# Side chain by side chain: a nanobody against dihydroorotate dehydrogenase

The target was dihydroorotate dehydrogenase from Bacillaceae, possibly a single domain of it: MSSLMIVGADRLGGILDKLSSVGFDDVYHVNGRKGKMVNMEIPEKVSCILVLTDYVNHNLSTVIKKRAKSQSIPIYFAKRSWCSIYTVLKGVSA

The starting nanobody, numbered sequentially along its chain, was: DVQLVESGGGLVQPGGSLRLSCAASGDLSGILSMGWYRQAPGKQRELVATITSGGRINYADSVKGRFTISRDNAKNTVYLQMNSLRPEDTAVYYCNALKRLSPIRNRHYWGQGTLVTVSS

Predicted complex (target, then binder):
Amino acid sequence: MSSLMIVGADRLGGILDKLSSVGFDDVYHVNGRKGKMVNMEIPEKVSCILVLTDYVNHNLSTVIKKRAKSQSIPIYFAKRSWCSIYTVLKGVSA
Amino acid sequence: DVQLVESGGGLVQPGGSLRLSCAASGDLSGILSMGWYRQAPGKQRELVATITSGGRINYADSVKGRFTISRDNAKNTVYLQMNSLRPEDTAVYYCNALKRLSPIRNRHYWGQGTLVTVSS
Repeated sequence: MSSLMIVGADRLGGILDKLSSVGFDDVYHVNGRKGKMVNMEIPEKVSCILVLTDYVNHNLSTVIKKRAKSQSIPIYFAKRSWCSIYTVLKGVSA
Repeated sequence: DVQLVESGGGLVQPGGSLRLSCAASGDLSGILSMGWYRQAPGKQRELVATITSGGRINYADSVKGRFTISRDNAKNTVYLQMNSLRPEDTAVYYCNALKRLSPIRNRHYWGQGTLVTVSS
């Protein structure tokens, strides 16, 4: 079971439904606002991170990128659209 | 956890109809949506139709106008009415539920699948 952490946007809407078609059944979603999430550790089960570039605070994006590197977790970037997300994530969970 | 049991699959001729059922049981608190996916041999699993807890419905383009998703909340059951079936609809059909486990964590649950074969 592959776990994905999405950072950005307030709501994912129909994106959550579609993520299982690229192999992600377990999804963590952190909105793009600063606050508590700047200090959040990446959950152990997370196998990769997706940042929604058009809906993320700059400071949070920087912190998440740094933490992903330090924990050797793959990090990807896309716009908040299924087309953009699918292009980035296809084949990743395989 | 959530258990999903599909039924209604079978062999049907092109142009025919089938109705799939998915009964949900277990801890159903936090269910955000339920729906149907399918997987044909050698292909990736694809979304067919979903219905959210609020009643919003979405279909894959390939099935729009031919398939109808519906829900019976009293029975915790989701249905897929499949009309005008084509050979390319042949697949194992899986019921899916999306559940919120925590403020930031969501999980998909799957049934065992039911085979639909459309052949002349």

All structures and outcomes described here were predicted by computer, and none was measured in an experiment.

## 1. Arginine 100 to glutamine

Predicted binding held when arginine 100 was changed to glutamine. This position lay in CDR3, the nanobody's third binding loop, but neither side chain made steady contact with the target, which probably explains why losing the charge mattered so little. The starting sequence remained the best design so far.

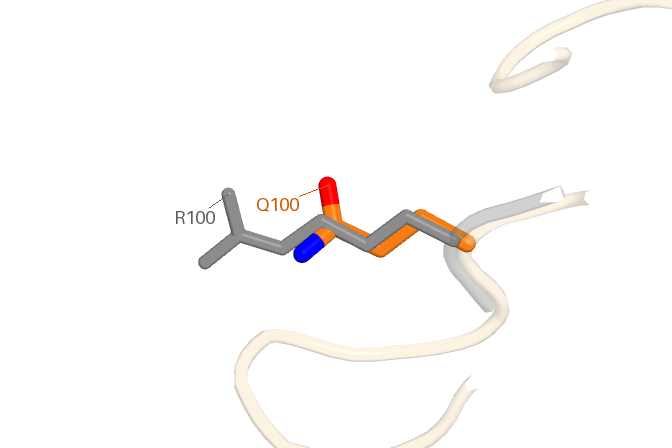
Arginine 100 (gray) to glutamine (orange), with no target residue, otherwise shown in blue, near enough to draw. Here and below, any dashes link polar atoms that lie close in one sampled model; only those that persist from model to model count as bonds in the text.

## 2. Asparagine 58 to tyrosine

The asparagine 58 to tyrosine mutant's modelled grip on the target was about as tight as before. Asn58, in CDR2, had no lasting contact, whereas the larger tyrosine rested against the target's Lys18. That added contact brought no clear benefit, and the substitution was not kept.

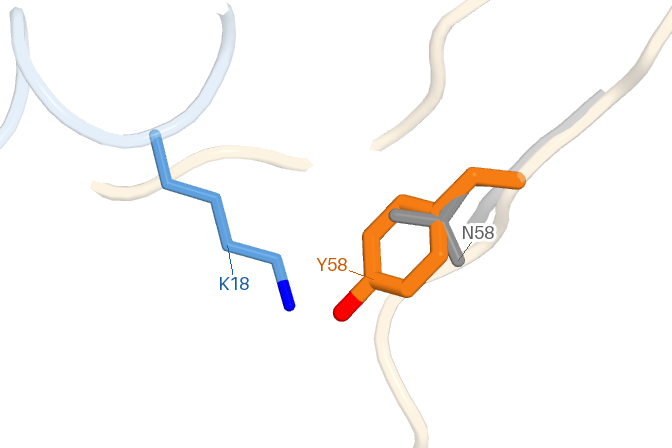
Asparagine 58 to tyrosine, beside the target's Lys18.

## 3. Arginine 105 to threonine

Built into the best design so far, arginine 105 to threonine greatly loosened predicted binding. Arg105, in CDR3, had formed a salt bridge with the target's Asp26 and had both hydrogen-bonded to and leaned on its Tyr28, despite the like charge of target Lys45 nearby. Threonine is short and neutral, so it probably could not replace those interactions. The mutant could not be placed reliably on the target and was dropped.

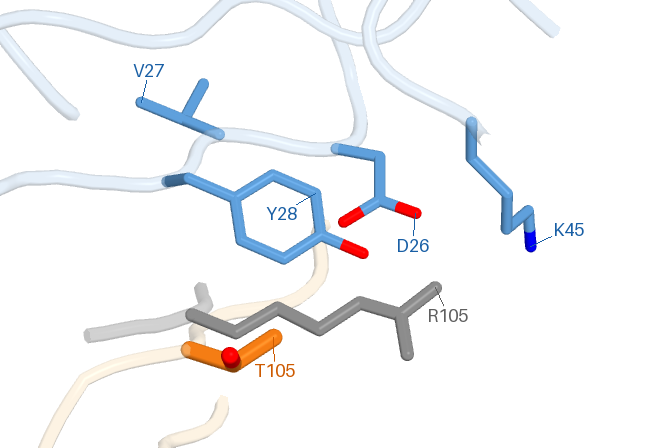
Arginine 105 to threonine, overlaid on the earlier design's pose, with target Asp26, Tyr28 and Lys45.

## 4. Arginine 107 to phenylalanine

Computed binding worsened sharply with arginine 107 to phenylalanine. Arg107, also in CDR3, had paired with the target's Asp26 while sitting near its Lys45. The phenylalanine mutant yielded no trustworthy complex, leaving it unclear whether the lost salt bridge or the rigid, bulky ring was responsible. The substitution was discarded.

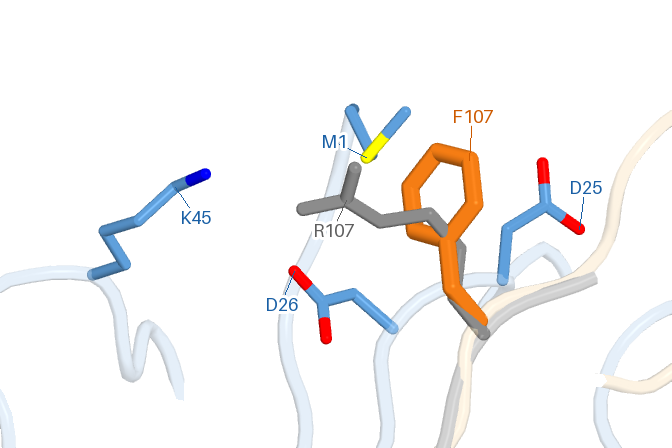
Arginine 107 to phenylalanine, overlaid on the earlier design's pose, with target Met1, Asp25, Asp26 and Lys45.

## 5. Asparagine 106 to histidine

The asparagine 106 to histidine mutant's predicted grip was essentially unchanged. Both versions of this CDR3 residue touched the target's Leu16 and made a backbone-to-backbone hydrogen bond with its Val27, on a strand. Such a bond uses no side-chain atoms, which may explain the tolerance. The binder kept Asn106.

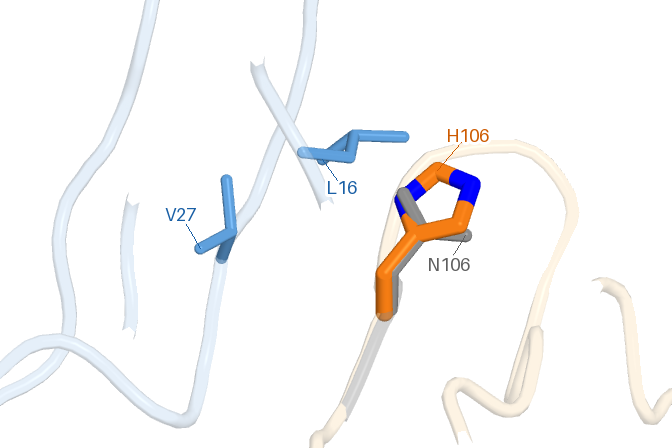
Asparagine 106 to histidine, with target Leu16 and Val27.

## 6. Histidine 108 to arginine

Introducing histidine 108 to arginine greatly tightened predicted binding. His108, in CDR3, had hydrogen-bonded to the backbone of the target's Leu16 and rested against its Asp17, Ser20 and Asp25. Arginine kept the packing and a backbone-to-backbone hydrogen bond with Asp25, but traded the other contacts for a salt bridge to Asp17 and a hydrogen bond to Ser20.

Those two target residues sat about one helical turn apart, and arginine's broad, positively charged tip seemed well suited to engaging both. This mutant became the best design so far.

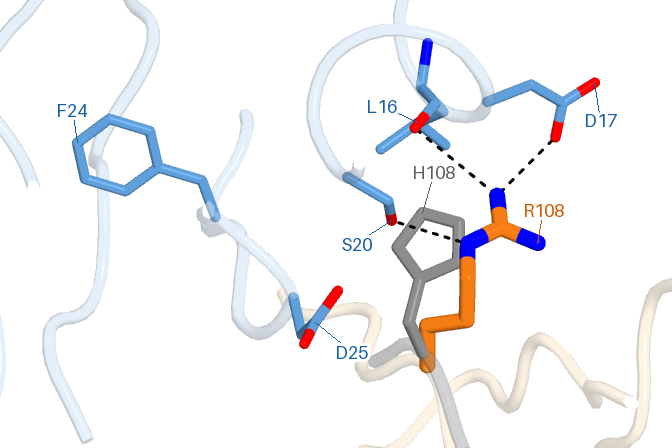
Histidine 108 to arginine, with target Leu16, Asp17, Ser20 and Asp25.

## 7. Isoleucine 104 to histidine

Modelled binding worsened with isoleucine 104 to histidine. In the best design so far, CDR3's Ile104 lay against the target's Tyr28 and Val30 and shared a backbone hydrogen bond with its His29. Histidine kept that bond and the Val30 contact and added a hydrogen bond to the His29 backbone, but lost Tyr28. Elsewhere, the binder's Gln44 gained a hydrogen bond to target Tyr86. The new polar contacts apparently did not make up for isoleucine's hydrophobic fit, and Ile104 stayed.

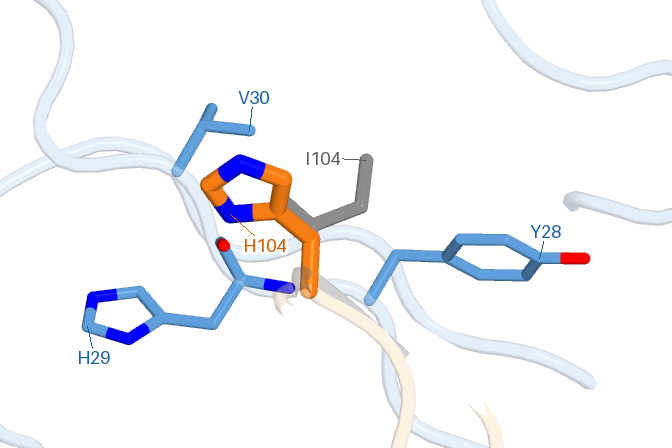
Isoleucine 104 to histidine, with target Tyr28, His29 and Val30.

## 8. Arginine 105 to threonine, alongside Arg108

With Arg108 now in the binder, the arginine 105 to threonine mutant's predicted grip was again far looser. Arg105 had still been engaging the target's Asp26 and Tyr28, and without it no dependable bound arrangement emerged. The gain at position 108 seemingly could not cover the loss, so threonine was rejected.

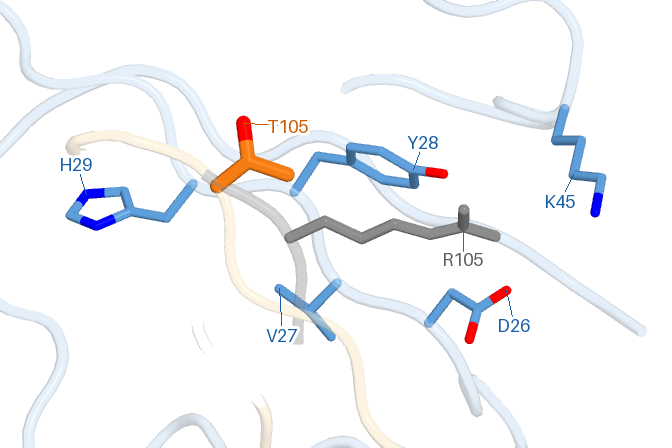
Arginine 105 to threonine, with target Asp26, Val27, Tyr28, His29 and Lys45.

## 9. Asparagine 106 to tyrosine

Placed in the best design so far, asparagine 106 to tyrosine preserved computed binding. In this background, Asn106's steady contact was just the backbone hydrogen bond to the target's Val27. Tyrosine retained it and also reached target Leu16, to no clear advantage. As with histidine, the backbone appeared to matter more than the side chain, and Asn106 stayed.

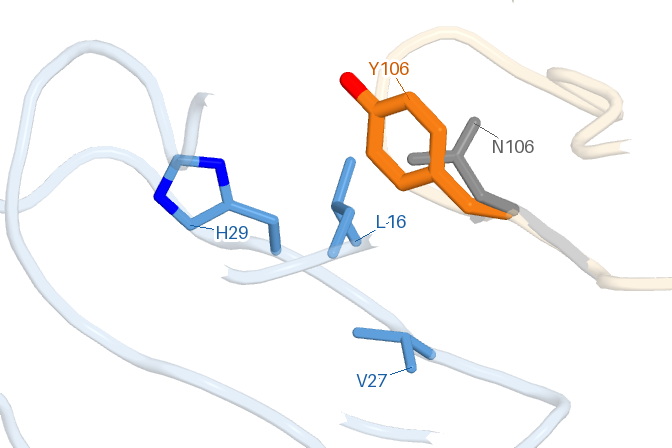
Asparagine 106 to tyrosine, with target Leu16, Val27 and His29.

## 10. Arginine 108 to glutamine

Predicted binding weakened with arginine 108 to glutamine. Glutamine kept the contacts with the target's Asp25 and hydrogen-bonded to its Leu16 backbone, but gave up the Asp17 salt bridge and the Ser20 hydrogen bond. In the binder's framework, Tyr37 also lost its hydrogen bond to the target's Asp17 backbone, and Trp110 no longer pressed against target Asp25. A neutral amide seemed a poorer match for this acidic patch, and Arg108 was retained.

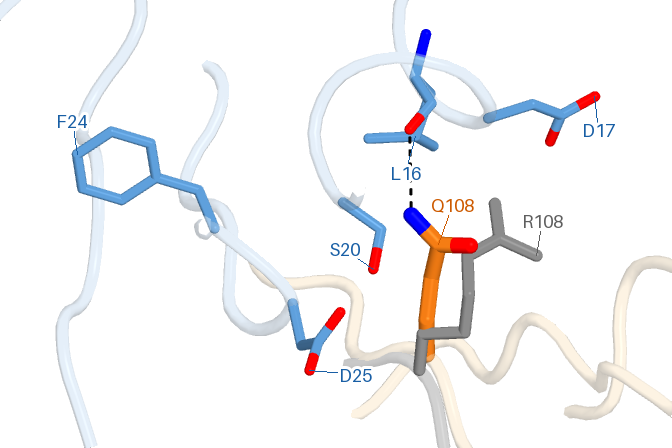
Arginine 108 to glutamine, with target Leu16, Asp17, Ser20 and Asp25.

## 11. Arginine 108 to lysine

The arginine 108 to lysine mutant's modelled grip was looser than that of the best design so far. Lysine preserved the salt bridge to the target's Asp17, lay against that residue and hydrogen-bonded to its backbone. The contacts with target Asp25 also survived, but the hydrogen bond to Ser20 did not. Positive charge alone thus appeared insufficient, perhaps because lysine's compact amino group cannot span the partners that arginine's flat guanidinium can. Arg108 stayed.

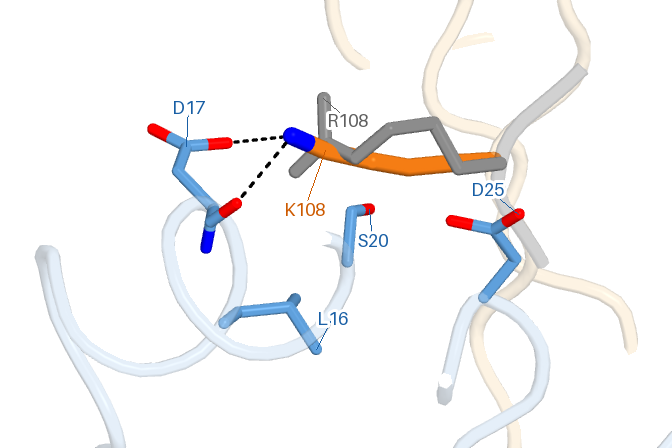
Arginine 108 to lysine, with target Leu16, Asp17, Ser20 and Asp25.

## 12. Arginine 105 to serine

Engineered into the best design so far, arginine 105 to serine severely loosened predicted binding. As with threonine, the mutant's position on the target was too uncertain to assign contacts. A small hydroxyl side chain probably offered neither the charge to pair with the target's Asp26 nor the length to lie along its Tyr28. The substitution was dropped.

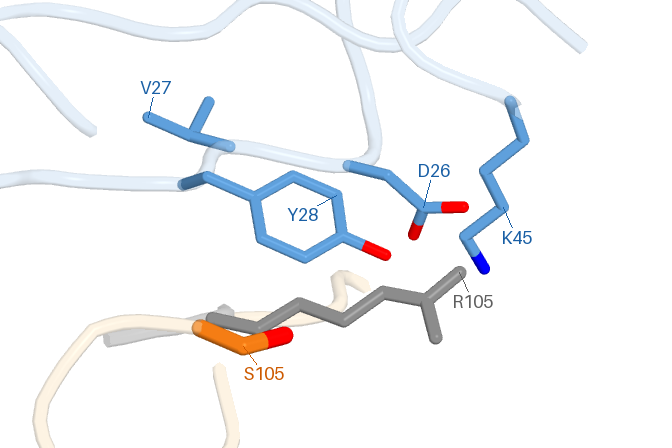
Arginine 105 to serine, with target Asp26, Tyr28 and Lys45.

## 13. Isoleucine 104 to methionine

Computed binding declined with isoleucine 104 to methionine. The backbone hydrogen bond to the target's His29 remained, but the side chain left Tyr28 and Val30 on the target's strand and settled against Met40 in one of its loops. Since both side chains are hydrophobic, the result suggested that isoleucine's compact, branched shape mattered too. Ile104 was kept.

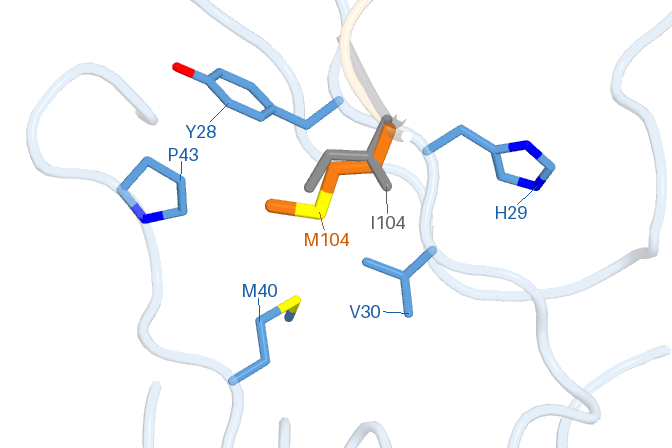
Isoleucine 104 to methionine, with target Tyr28, His29, Val30 and Met40.

## 14. Arginine 105 to leucine

The arginine 105 to leucine mutant's predicted grip was looser than before. Leucine made packing contacts with the target's Asp26 and Tyr28, and the binder's Ile104 gained one with target His29, but arginine's salt bridge and hydrogen bond were gone. The penalty was smaller than with serine or threonine, suggesting that packing supplied part of arginine's value and polar interactions added to it. Arg105 stayed.

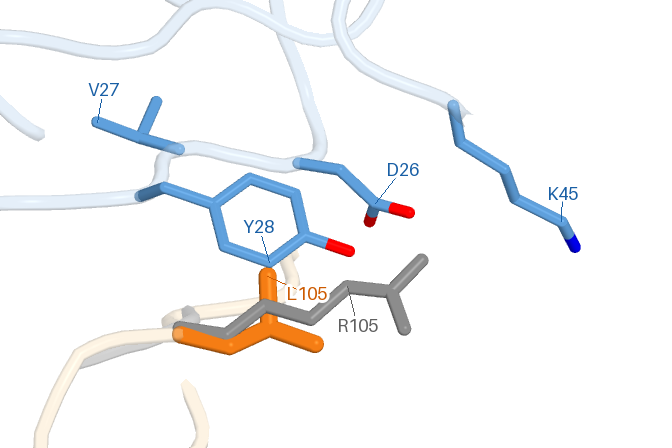
Arginine 105 to leucine, with target Asp26, Tyr28 and Lys45.

## 15. Isoleucine 104 to asparagine

Made in the best design so far, isoleucine 104 to asparagine greatly loosened modelled binding. Asparagine held the backbone hydrogen bond to the target's His29 but lost the packing against its Tyr28 and Val30. A hydrogen bond from the binder's Gln44 to target Tyr86 reappeared without rescuing the mutant. Histidine and methionine had each found some surface to rest on, which may be why this small polar residue fared worse. It was discarded.

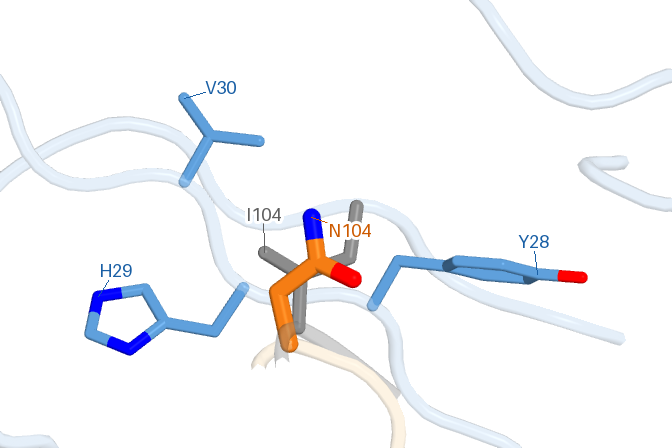
Isoleucine 104 to asparagine, with target Tyr28, His29 and Val30.

## 16. Arginine 107 to asparagine

Predicted binding improved with arginine 107 to asparagine. The salt bridge to the target's Asp26 gave way to simple packing, and a positive charge near its Lys45 disappeared. Elsewhere, the binder's Tyr37 and Arg108 gained packing against target Ser20, as did the binder's Gln44 against target Ser21.

Reduced repulsion or a closer fit to the target's helix could explain the gain. The salt bridge evidently was dispensable, so phenylalanine's earlier failure more likely reflected its shape, although that mutant still carried His108. The Asn107 mutant became the best design so far.

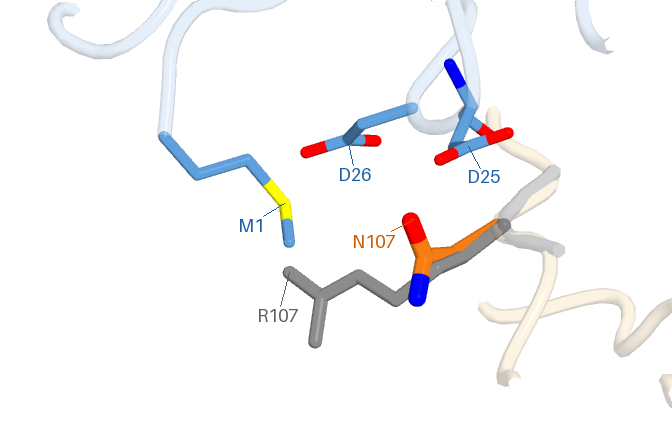
Arginine 107 to asparagine, with target Met1, Asp25 and Asp26.

## 17. Asparagine 107 to leucine

The asparagine 107 to leucine mutant's computed grip was neither clearly tighter nor clearly looser. Leucine stayed against the target's Asp26 and also touched its Met1, while the binder's Gln44 gained a hydrogen bond to the backbone of target Ser21. Leucine and asparagine are both uncharged and similarly branched, so polarity seemed to matter little here. Asn107 was kept.

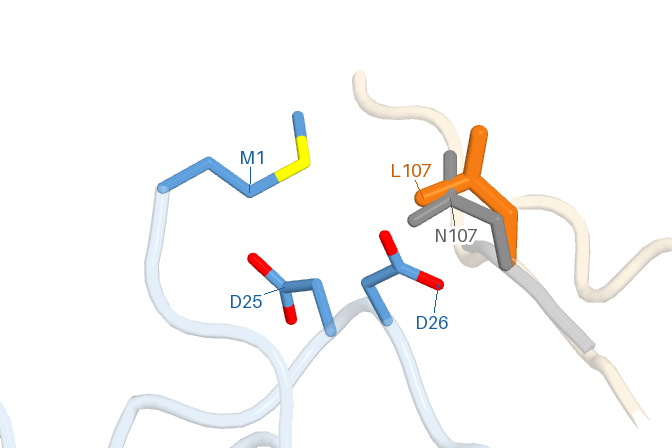
Asparagine 107 to leucine, with target Met1, Asp25 and Asp26.

## The final design and what the predictions favored

The best design overall combined histidine 108 to arginine with arginine 107 to asparagine. It was predicted to bind far better than the starting nanobody, with moderate confidence in the modelled interface.

Its sequence was: DVQLVESGGGLVQPGGSLRLSCAASGDLSGILSMGWYRQAPGKQRELVATITSGGRINYADSVKGRFTISRDNAKNTVYLQMNSLRPEDTAVYYCNALKRLSPIRNNRYWGQGTLVTVSS

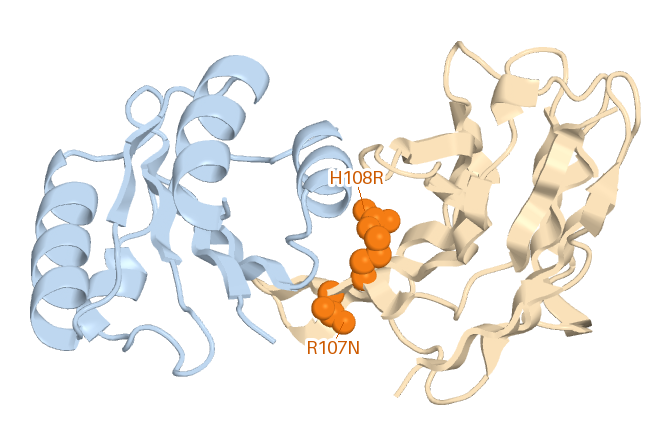
The final complex, with the target pale blue, the binder pale orange and side chains that differ from the start as orange spheres.

The predictions favored a CDR3 that ran along the target's strand, with backbone hydrogen bonds to target Asp25, Val27 and His29. The binder's framework residues Tyr37, Gln44, Arg45 and Trp110 supported it against the neighboring target helix, though none was substituted.

Within CDR3, the favored residue at 108 was arginine, which engaged both Asp17 and Ser20 of the target, whereas histidine, glutamine and lysine fell short. Position 105 also favored arginine, for the target's Asp26 and Tyr28, and position 104 favored the branched, hydrophobic isoleucine against that same tyrosine. Position 107 did best with a medium-sized, uncharged side chain, while 106 accepted each residue tried. The choices that the predictions most strongly warned against were a small polar residue at 104 or 105 and a bulky phenylalanine ring at 107.